# A nanobody against an HTH merR-type domain-containing protein from Lysinibacillus

Target sequence: MNTKAMYEKTGVSERTIQNHMKEVRYFIPGFAMNRRGNNYFTPLEAEAYYVMIRIIEETNNVKFGIRALIEYMERQRVLARINTIVNNDPF

Starting nanobody, numbered sequentially along the chain: QVQLVESGGGLVQPGGSLRLSCAASGFTLSDYNMYWVRQAPGKGPEWLSHMNGKDGTTKYTDSVKGRFTISRDNAKNTLYLQMNSLKPDDTAVYYCVAHSQVNRYLNYWGQGTQVTVSS

The predicted pose of the binder on its target:
């Protein structure tokens, strides 16, 4: 999904989304970026961003939101590896 | 709303036993693939055990096979890890993890419970 679709889904303005992506990309280069360099969220990246937004709303702190996004991405990678080992199942 | 709460951790001597509990709320355990994962200081997360939500089948990593047993009580919506013959190398934070069978991106992690195996 692009930033317009993300704005429609979350109510977070496209400008705010761009500012969030700038900060996230310091820690995860290329997060939510297509080959043209525009914002584009894969299903995984969308879920990670929803976690970030929720934590920002709860804490009023962007840095806590970024930490939560990074943690979600790391945890999802762990689970993907576990699923490969345990179930030999793409899901 | 969704919550996983681990308990039963603590300090135990080598050779001892502990039973970890993971109480789930906001969802039904049998709808999810359930895992026990641990993280020792300075190390990455390590998968230990899995229970398939639907058929209840179980799997274990080699280092805990024969010593650890995953089980659940559906009436209490609670997952367990019975840990026997504990070793200092088992010292870690232990996490209960739920992973959706219908949405691969939907997962829940507890806050973890500390297990310390030391003389």
């Amino acid at each position: 999904m692009n930033t317009k679709a993300m704005y429609e889904k979350t109510g977070v303005s496209e400008r705010t989304i761009q500012n969030h992506m700038k900060e996230v990309r310091y820690f995860i280069p290329g997060f939510a970026m297509n080959r043209r360099g525009n914002n584009y969220f894969t299903p995984l990246e969308a879920e990670a961003y929803y976690v970030m937004i929720r934590i920002i709303e709860e804490t009023n702190n962007v840095k806590f939101g970024i930490r939560a996004l990074i943690e979600y991405m790391e945890r999802q990678r762990v689970l993907a590896r576990i699923n490969t080992i345990v179930n030999n199942d793409p899901f | 709303q969704v919550q996983l709460v681990e308990s039963g951790g603590g300090l135990v001597q080598p050779g001892g036993s502990l039973r970890l509990s993971c109480a789930a709320s906001g969802f039904t355990l049998s709808d999810y693939n359930m895992y026990w994962v641990r993280q020792a200081p300075g190390k990455g997360p390590e998968w230990l055990s899995h229970m398939n939500g639907k058929d209840g089948t179980t799997k274990y990593t080699d280092s805990v096979k024969g010593r650890f047993t995953i089980s659940r009580d559906n009436a209490k919506n609670t997952l367990y890890l019975q840990m026997n013959s504990l070793k200092p190398d088992d010292t870690a934070v232990y996490y209960c993890v739920a992973h959706s069978q219908v949405n691969r991106y939907l997962n829940y992690w507890g806050q973890g419970t500390q297990v310390t195996v030391s003389s």

All structures and binding effects described here, however plausible, were computed rather than measured.

## Binder CDR3 and its neighbors

Round 1 applied His50Asn/Tyr105Asn to the starting design, the first template. Binder His50 lay against target Val86, while Tyr105 covered target Pro43, Leu44 and Glu47 and hydrogen-bonded through its backbone to Tyr72. Per the model, binding moved sharply downward, and the template was kept. No reliable pose emerged, perhaps because small amides could not replace the two rings.

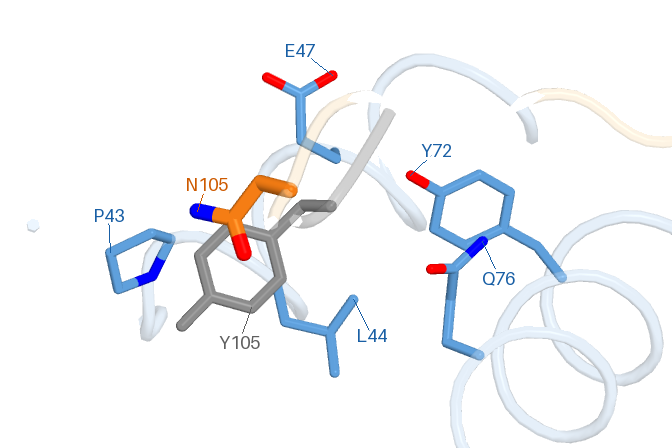
Tyr105Asn near target Pro43, Leu44 and Glu47, with the old side chain gray, the new one orange and target residues blue. Each close-up shows one of several predicted models, with close polar atoms joined by dashes; the text follows the consensus of the predictions, so the two can differ.

Round 2 tested Asn107Gln in CDR3, where asparagine hydrogen-bonded to target Gln76 and touched Leu79. The change appeared detrimental to predicted binding and was dropped. The pose became uncertain, and the extra methylene may have misplaced the amide.

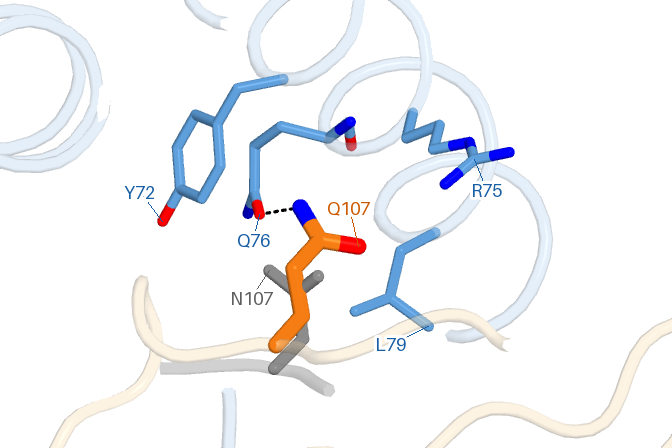
Asn107Gln near target Tyr72, Arg75, Gln76 and Leu79.

Round 3 combined Asn103Gln/Tyr105Val. Binder Asn103 only grazed target Glu47 and Phe91, whereas Tyr105 covered the patch around Leu44. What the pair did was greatly reduce predicted binding, and it was discarded. No pose was dependable, with loss of the tyrosine the likelier cause.

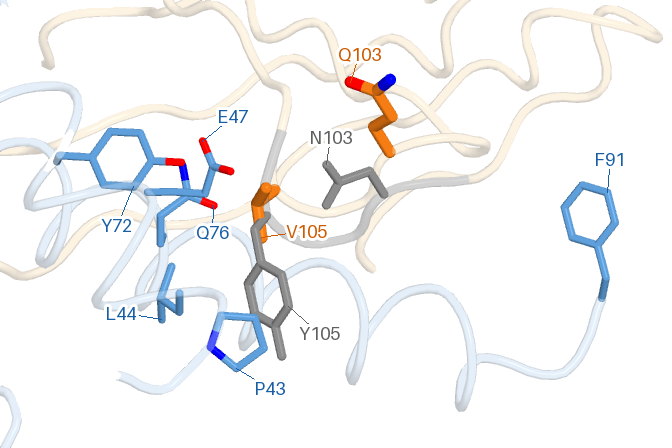
Asn103Gln/Tyr105Val near target Leu44, Glu47 and Phe91.

Round 4 made Tyr35Phe in CDR1, where tyrosine rested against target Leu79 and Ile82 and hydrogen-bonded to Asn83. Modelled binding fell far below that of the template, which stayed. The variant had no settled pose. Since only the hydroxyl was removed, its bond to Asn83 probably mattered greatly.

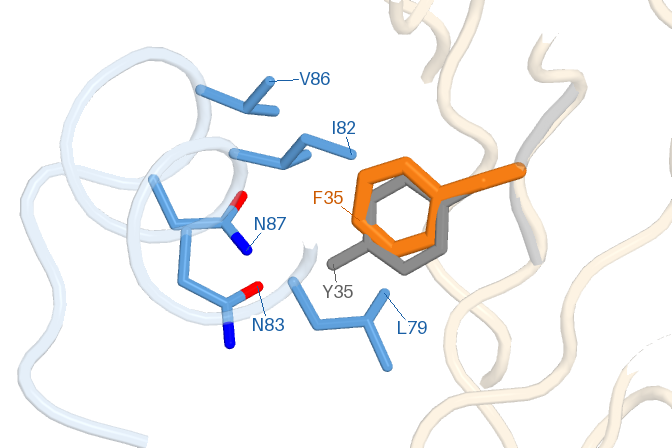
Overlay of Tyr35Phe near target Leu79, Ile82 and Asn83.

Round 5 introduced Ser100Gly/Asn103His/Asn107His. Binder Ser100 and Asn103 brushed target Phe91, the latter also Glu47, and Asn107 met Gln76 and Leu79. The set appeared beneficial to predicted binding and became the template. Gly100 and His103 made no lasting contact, but His107 nestled against target Tyr72, Arg75, Gln76 and Leu79, hydrogen-bonding to Gln76 and to Tyr72 through backbone groups. Binder Arg104 gained a salt bridge to target Asp89, His99 reached Phe91, and Leu106 reached Glu47. A flat, polar ring plausibly suited this helical surface, although the change at 107 was not isolated.

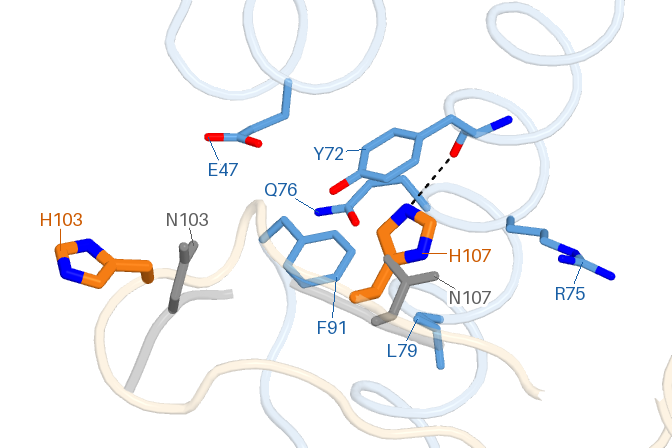
Asn103His and Asn107His near target Glu47, Tyr72, Gln76 and Leu79.

## Binder positions 104 to 107

Round 6 tried Arg104Tyr/Tyr105Ile/His107Met. Binder Arg104 paired with target Asp89, touched Phe91 and made a backbone hydrogen bond to Gln76, while Tyr105 and His107 both bonded to Tyr72. The trio greatly reduced predicted binding and was rejected. The nanobody docked differently, with Tyr104 against target Ile28, Glu74 and Arg77, Ile105 skimming Arg77, and Met107 beside Arg77, Val78 and Arg81. Losing the rings at 105 and 107 may have released the loop from its site.

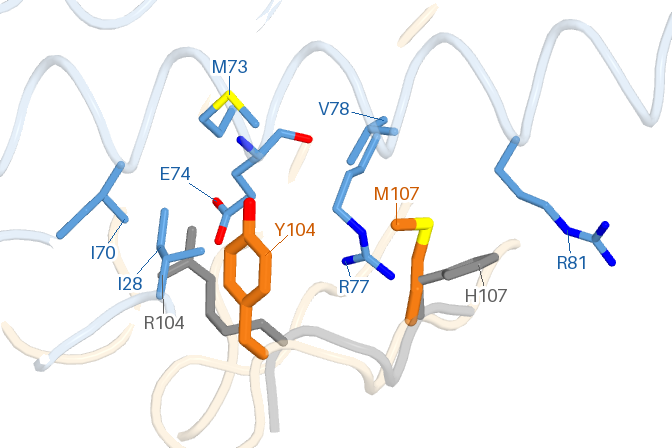
Overlay of Arg104Tyr and His107Met near target Ile28, Glu74, Arg77 and Arg81.

Round 7 paired Arg104Leu/Tyr105Ile, replacing the binder residues that met target Asp89 and the Leu44 patch. Per the model, binding moved steeply downward, so the template stood. Both backbone hydrogen bonds survived, and Ile105 touched the same residues as tyrosine had. However, Leu104 lacked the Asp89 and Phe91 contacts, binder Tyr35 lost target Leu79, and His99 lost Asn83 and Phe91. The loosening therefore seemed to spread beyond the changed positions.

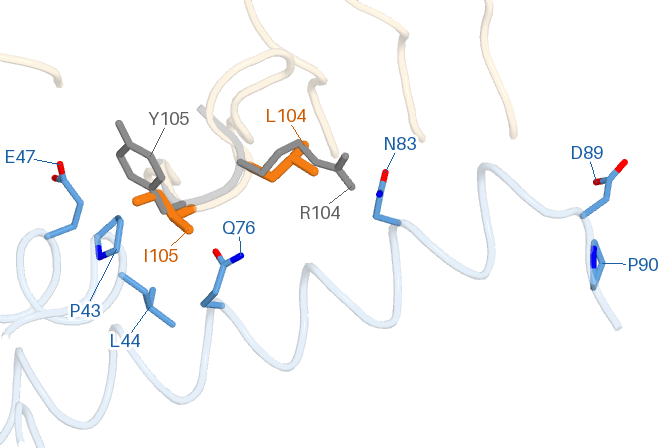
Arg104Leu/Tyr105Ile near target Leu44, Glu47, Gln76 and Asp89.

## Contacts with the target's C-terminal helix and the Leu44 patch

Round 8 applied Tyr35Asn/Tyr105Gln, exchanging the binder tyrosines at target Asn83 and Leu44 for amides. This appeared highly detrimental to predicted binding and was not kept. Asn35 touched only target Ile82, and Gln105 held no consistent contact. The pose shifted, giving binder Val37 a contact with target Val78 but costing Trp47 its contact with Val86 and Val97 its contact with Leu79. Polarity without a ring was apparently insufficient.

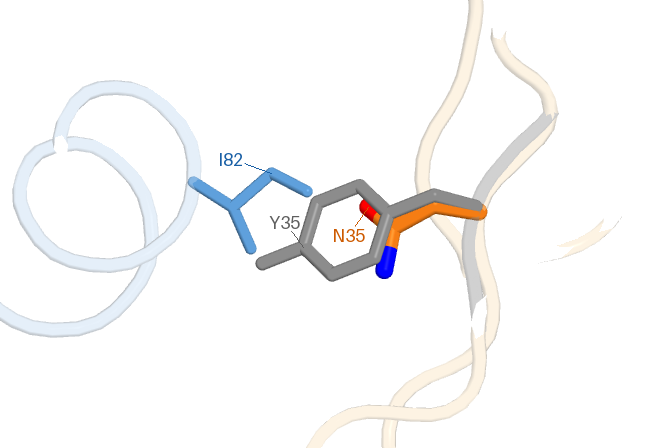
Overlay of Tyr35Asn near target Ile82.

Round 9 made Asn33Tyr/Tyr35Leu in CDR1. Binder Asn33 lightly touched target Asn87, and Tyr35 bonded to Asn83. What these changes did was cut expected binding heavily, and both were dropped. No pose could be trusted. Leucine, like phenylalanine, could not form the side-chain hydrogen bond, which may have been enough to cause the loss.

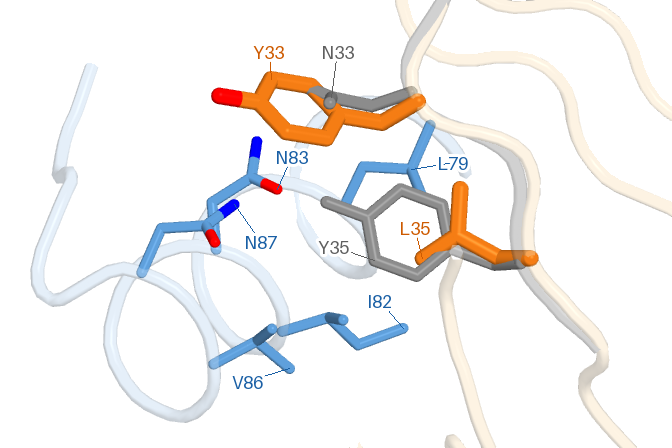
Overlay of Asn33Tyr/Tyr35Leu near target Ile82, Asn83 and Asn87.

Round 10 tested His50Gln/Arg104Thr, affecting the CDR2 contact with target Val86 and the CDR3 salt bridge to Asp89. Computed binding moved far downward, leaving the template in place. Without a credible pose, the two effects could not be separated.

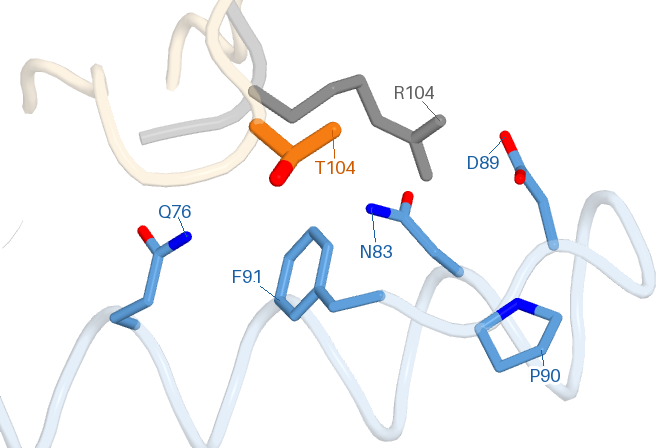
Overlay of Arg104Thr near target Gln76, Asp89 and Phe91.

Round 11 combined Val97Trp/Tyr105Glu. Binder Val97 sat against target Leu79, and Tyr105 lay beside Glu47. The pair appeared very harmful to predicted binding and was discarded. The pose was unresolved. Tryptophan may have crowded Leu79, and the new glutamate may have repelled Glu47.

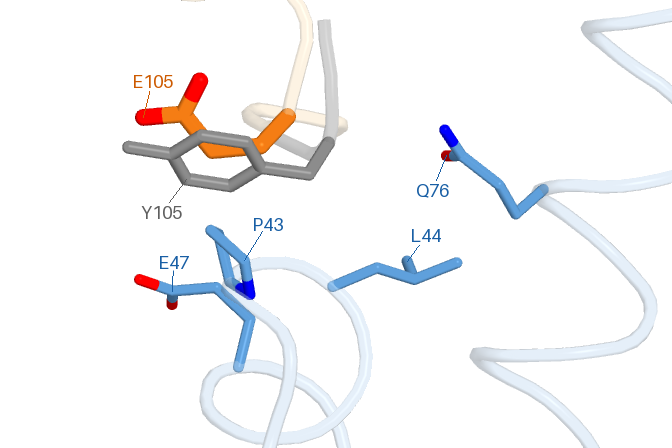
Overlay of Tyr105Glu near target Pro43, Leu44 and Glu47.

Round 12 introduced His50Ser/Leu106Ile, at the binder residues touching target Val86 and Glu47, respectively. Their effect was to reduce predicted binding greatly, and neither was retained. No convincing pose was found. Serine may have left Val86 uncovered, or the branching of isoleucine near the backbone may have strained CDR3.

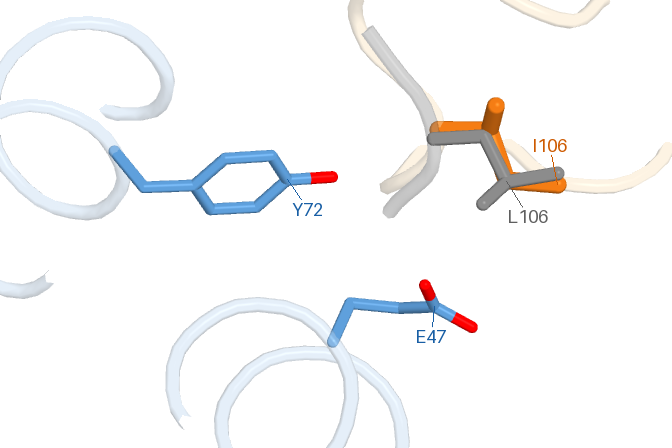
Overlay of Leu106Ile near target Glu47 and Tyr72.

Round 13 tried Tyr35Phe/Tyr105Arg, again at the binder tyrosines facing target Asn83 and Glu47. Per the model, binding dropped sharply, and the template remained. The pose was undefined, and any attraction between arginine and Glu47 evidently failed to offset the loss of the two tyrosines.

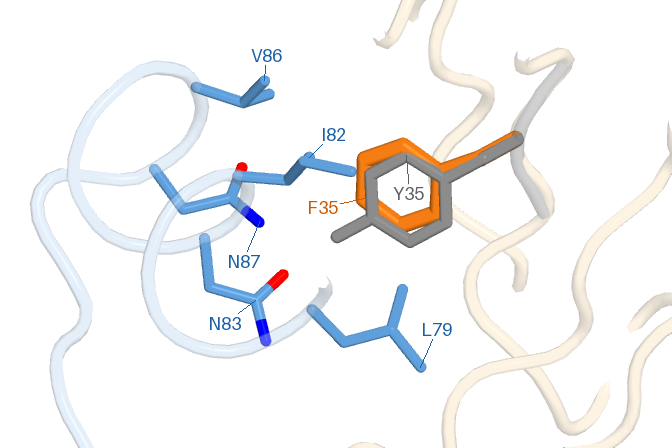
Overlay of Tyr35Phe near target Leu79, Ile82 and Asn83.

Round 14 used Tyr35Phe/Arg104Phe/Tyr105Arg, altering the same tyrosines and the binder arginine paired with target Asp89. The set appeared strongly detrimental to predicted binding and was rejected. Again no pose was reliable, suggesting that a ring at 104 could not stand in for the tyrosines.

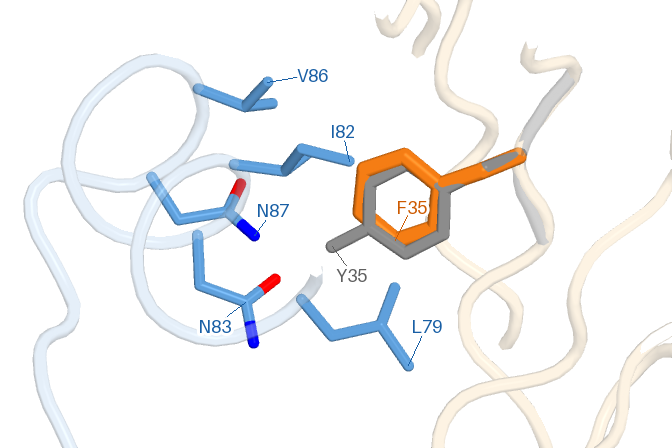
Overlay of Tyr35Phe near target Ile82, Asn83 and Val86.

## The CDR3 loop and adjacent CDR1

Round 15 made Val102Glu/Arg104Tyr. Binder Val102 had no regular target contact, while Arg104 engaged target Gln76, Asp89 and Phe91. What the pair did was boost predicted binding, and it became the template. Glu102 stayed clear of the target, and Tyr104 kept only the backbone bond to Gln76. Binder His99 also lost target Phe91, and His107 its hydrogen bond to Gln76. These contacts did not explain the gain, but the salt bridge was evidently dispensable, and Arg104Tyr was unlikely to have been the sole cause of the loss in round 6.

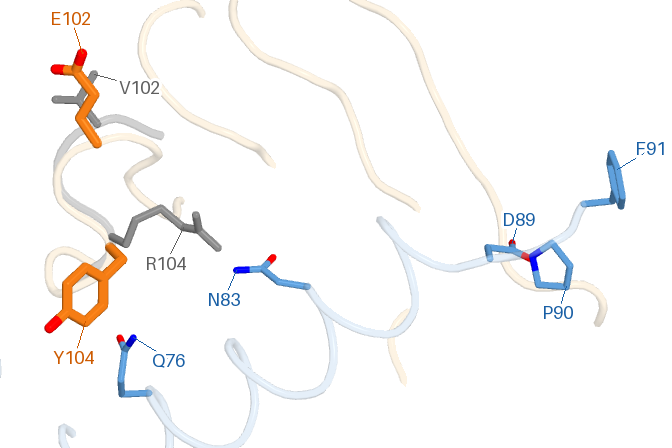
Val102Glu/Arg104Tyr near target Gln76, Asp89 and Phe91.

Round 16 tested Tyr105His/Leu106Phe. Both binder residues touched target Glu47, and Tyr105 also met Pro43, Leu44 and Tyr72. Modelled binding moved far downward, and the changes were dropped. Phe106 kept Glu47 and His107 regained its bond to Gln76, but His105 reached only Leu44. The smaller, more polar ring probably covered too little of the patch.

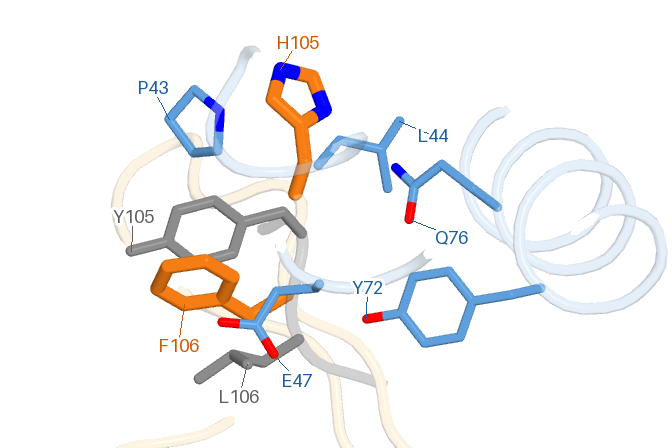
Tyr105His/Leu106Phe near target Pro43, Leu44, Glu47 and Tyr72.

Round 17 paired Tyr35Trp/His99Gln, replacing two binder residues that each touched target Leu79 and hydrogen-bonded to Asn83. This appeared severely detrimental to predicted binding, so the template was kept. No firm pose emerged. Both new side chains could form hydrogen bonds, but perhaps not with the geometry Asn83 required.

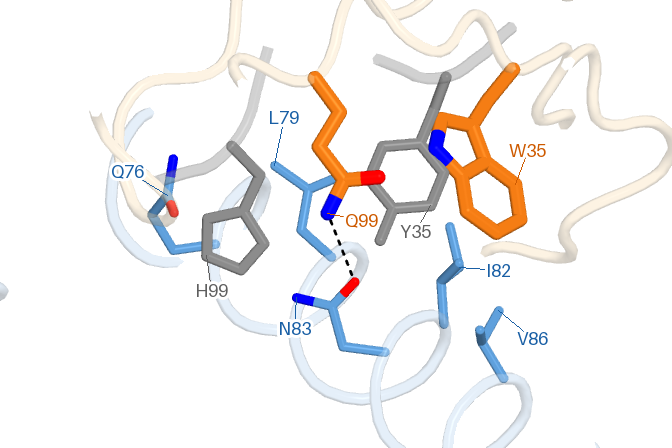
Overlay of Tyr35Trp/His99Gln near target Leu79, Ile82 and Asn83.

Round 18 applied Gly100Ser, restoring the original residue at a binder position with no steady hold on the target. The change boosted predicted binding and was kept. Ser100 made no lasting contact either, but binder His107 recovered its hydrogen bond to target Gln76, while Trp109 lost a contact with Leu79. Serine may have helped indirectly by stiffening the loop, and the gain in round 5 probably came from one or both histidines.

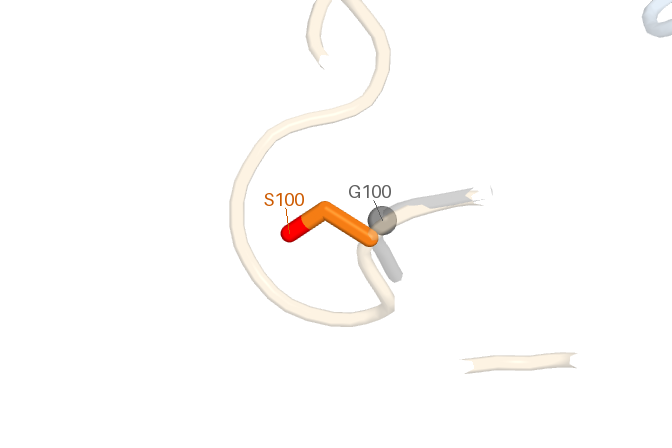
Close-up of Gly100Ser, with no target residue near enough to be drawn.

## The complex as a whole

The best design, from round 18, carried Val102Glu/Asn103His/Arg104Tyr/Asn107His. It was predicted to bind far better than the starting nanobody, with a confidently modelled interface.

Final sequence: QVQLVESGGGLVQPGGSLRLSCAASGFTLSDYNMYWVRQAPGKGPEWLSHMNGKDGTTKYTDSVKGRFTISRDNAKNTLYLQMNSLKPDDTAVYYCVAHSQEHYYLHYWGQGTQVTVSS

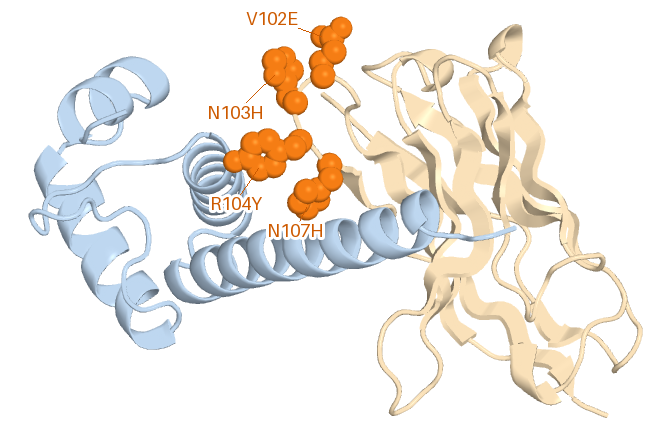
The final complex, with the target pale blue, the binder pale orange and side chains differing from the start as orange spheres.

The predictions favored a binder that covered the target's hydrophobic helical face while satisfying its polar residues. Binder Tyr35 and His99 supplied rings against target Leu79 and hydrogen bonds to Asn83, with Val97 alongside. Binder Trp47, His50 and Lys59 covered target Val86, with Trp47 also spanning Ile82 and Ile85, while framework Pro45 and Trp109 met Val78.

In CDR3, the predictions favored tyrosine at 105 over target Pro43, Leu44 and Glu47, leucine at 106, and a compact polar ring at 107 between Tyr72 and Leu79. Position 104 kept a backbone bond to target Gln76 and needed no positive charge. Serine was preferred to glycine at 100, and positions 102 and 103, away from the target, tolerated change.

The changes to avoid were removal of the Tyr35 hydroxyl and glutamine in place of Asn107, each of which lowered predicted binding on its own. Every variant replacing Tyr105 or His50 also fared far worse, although those changes were never tested alone.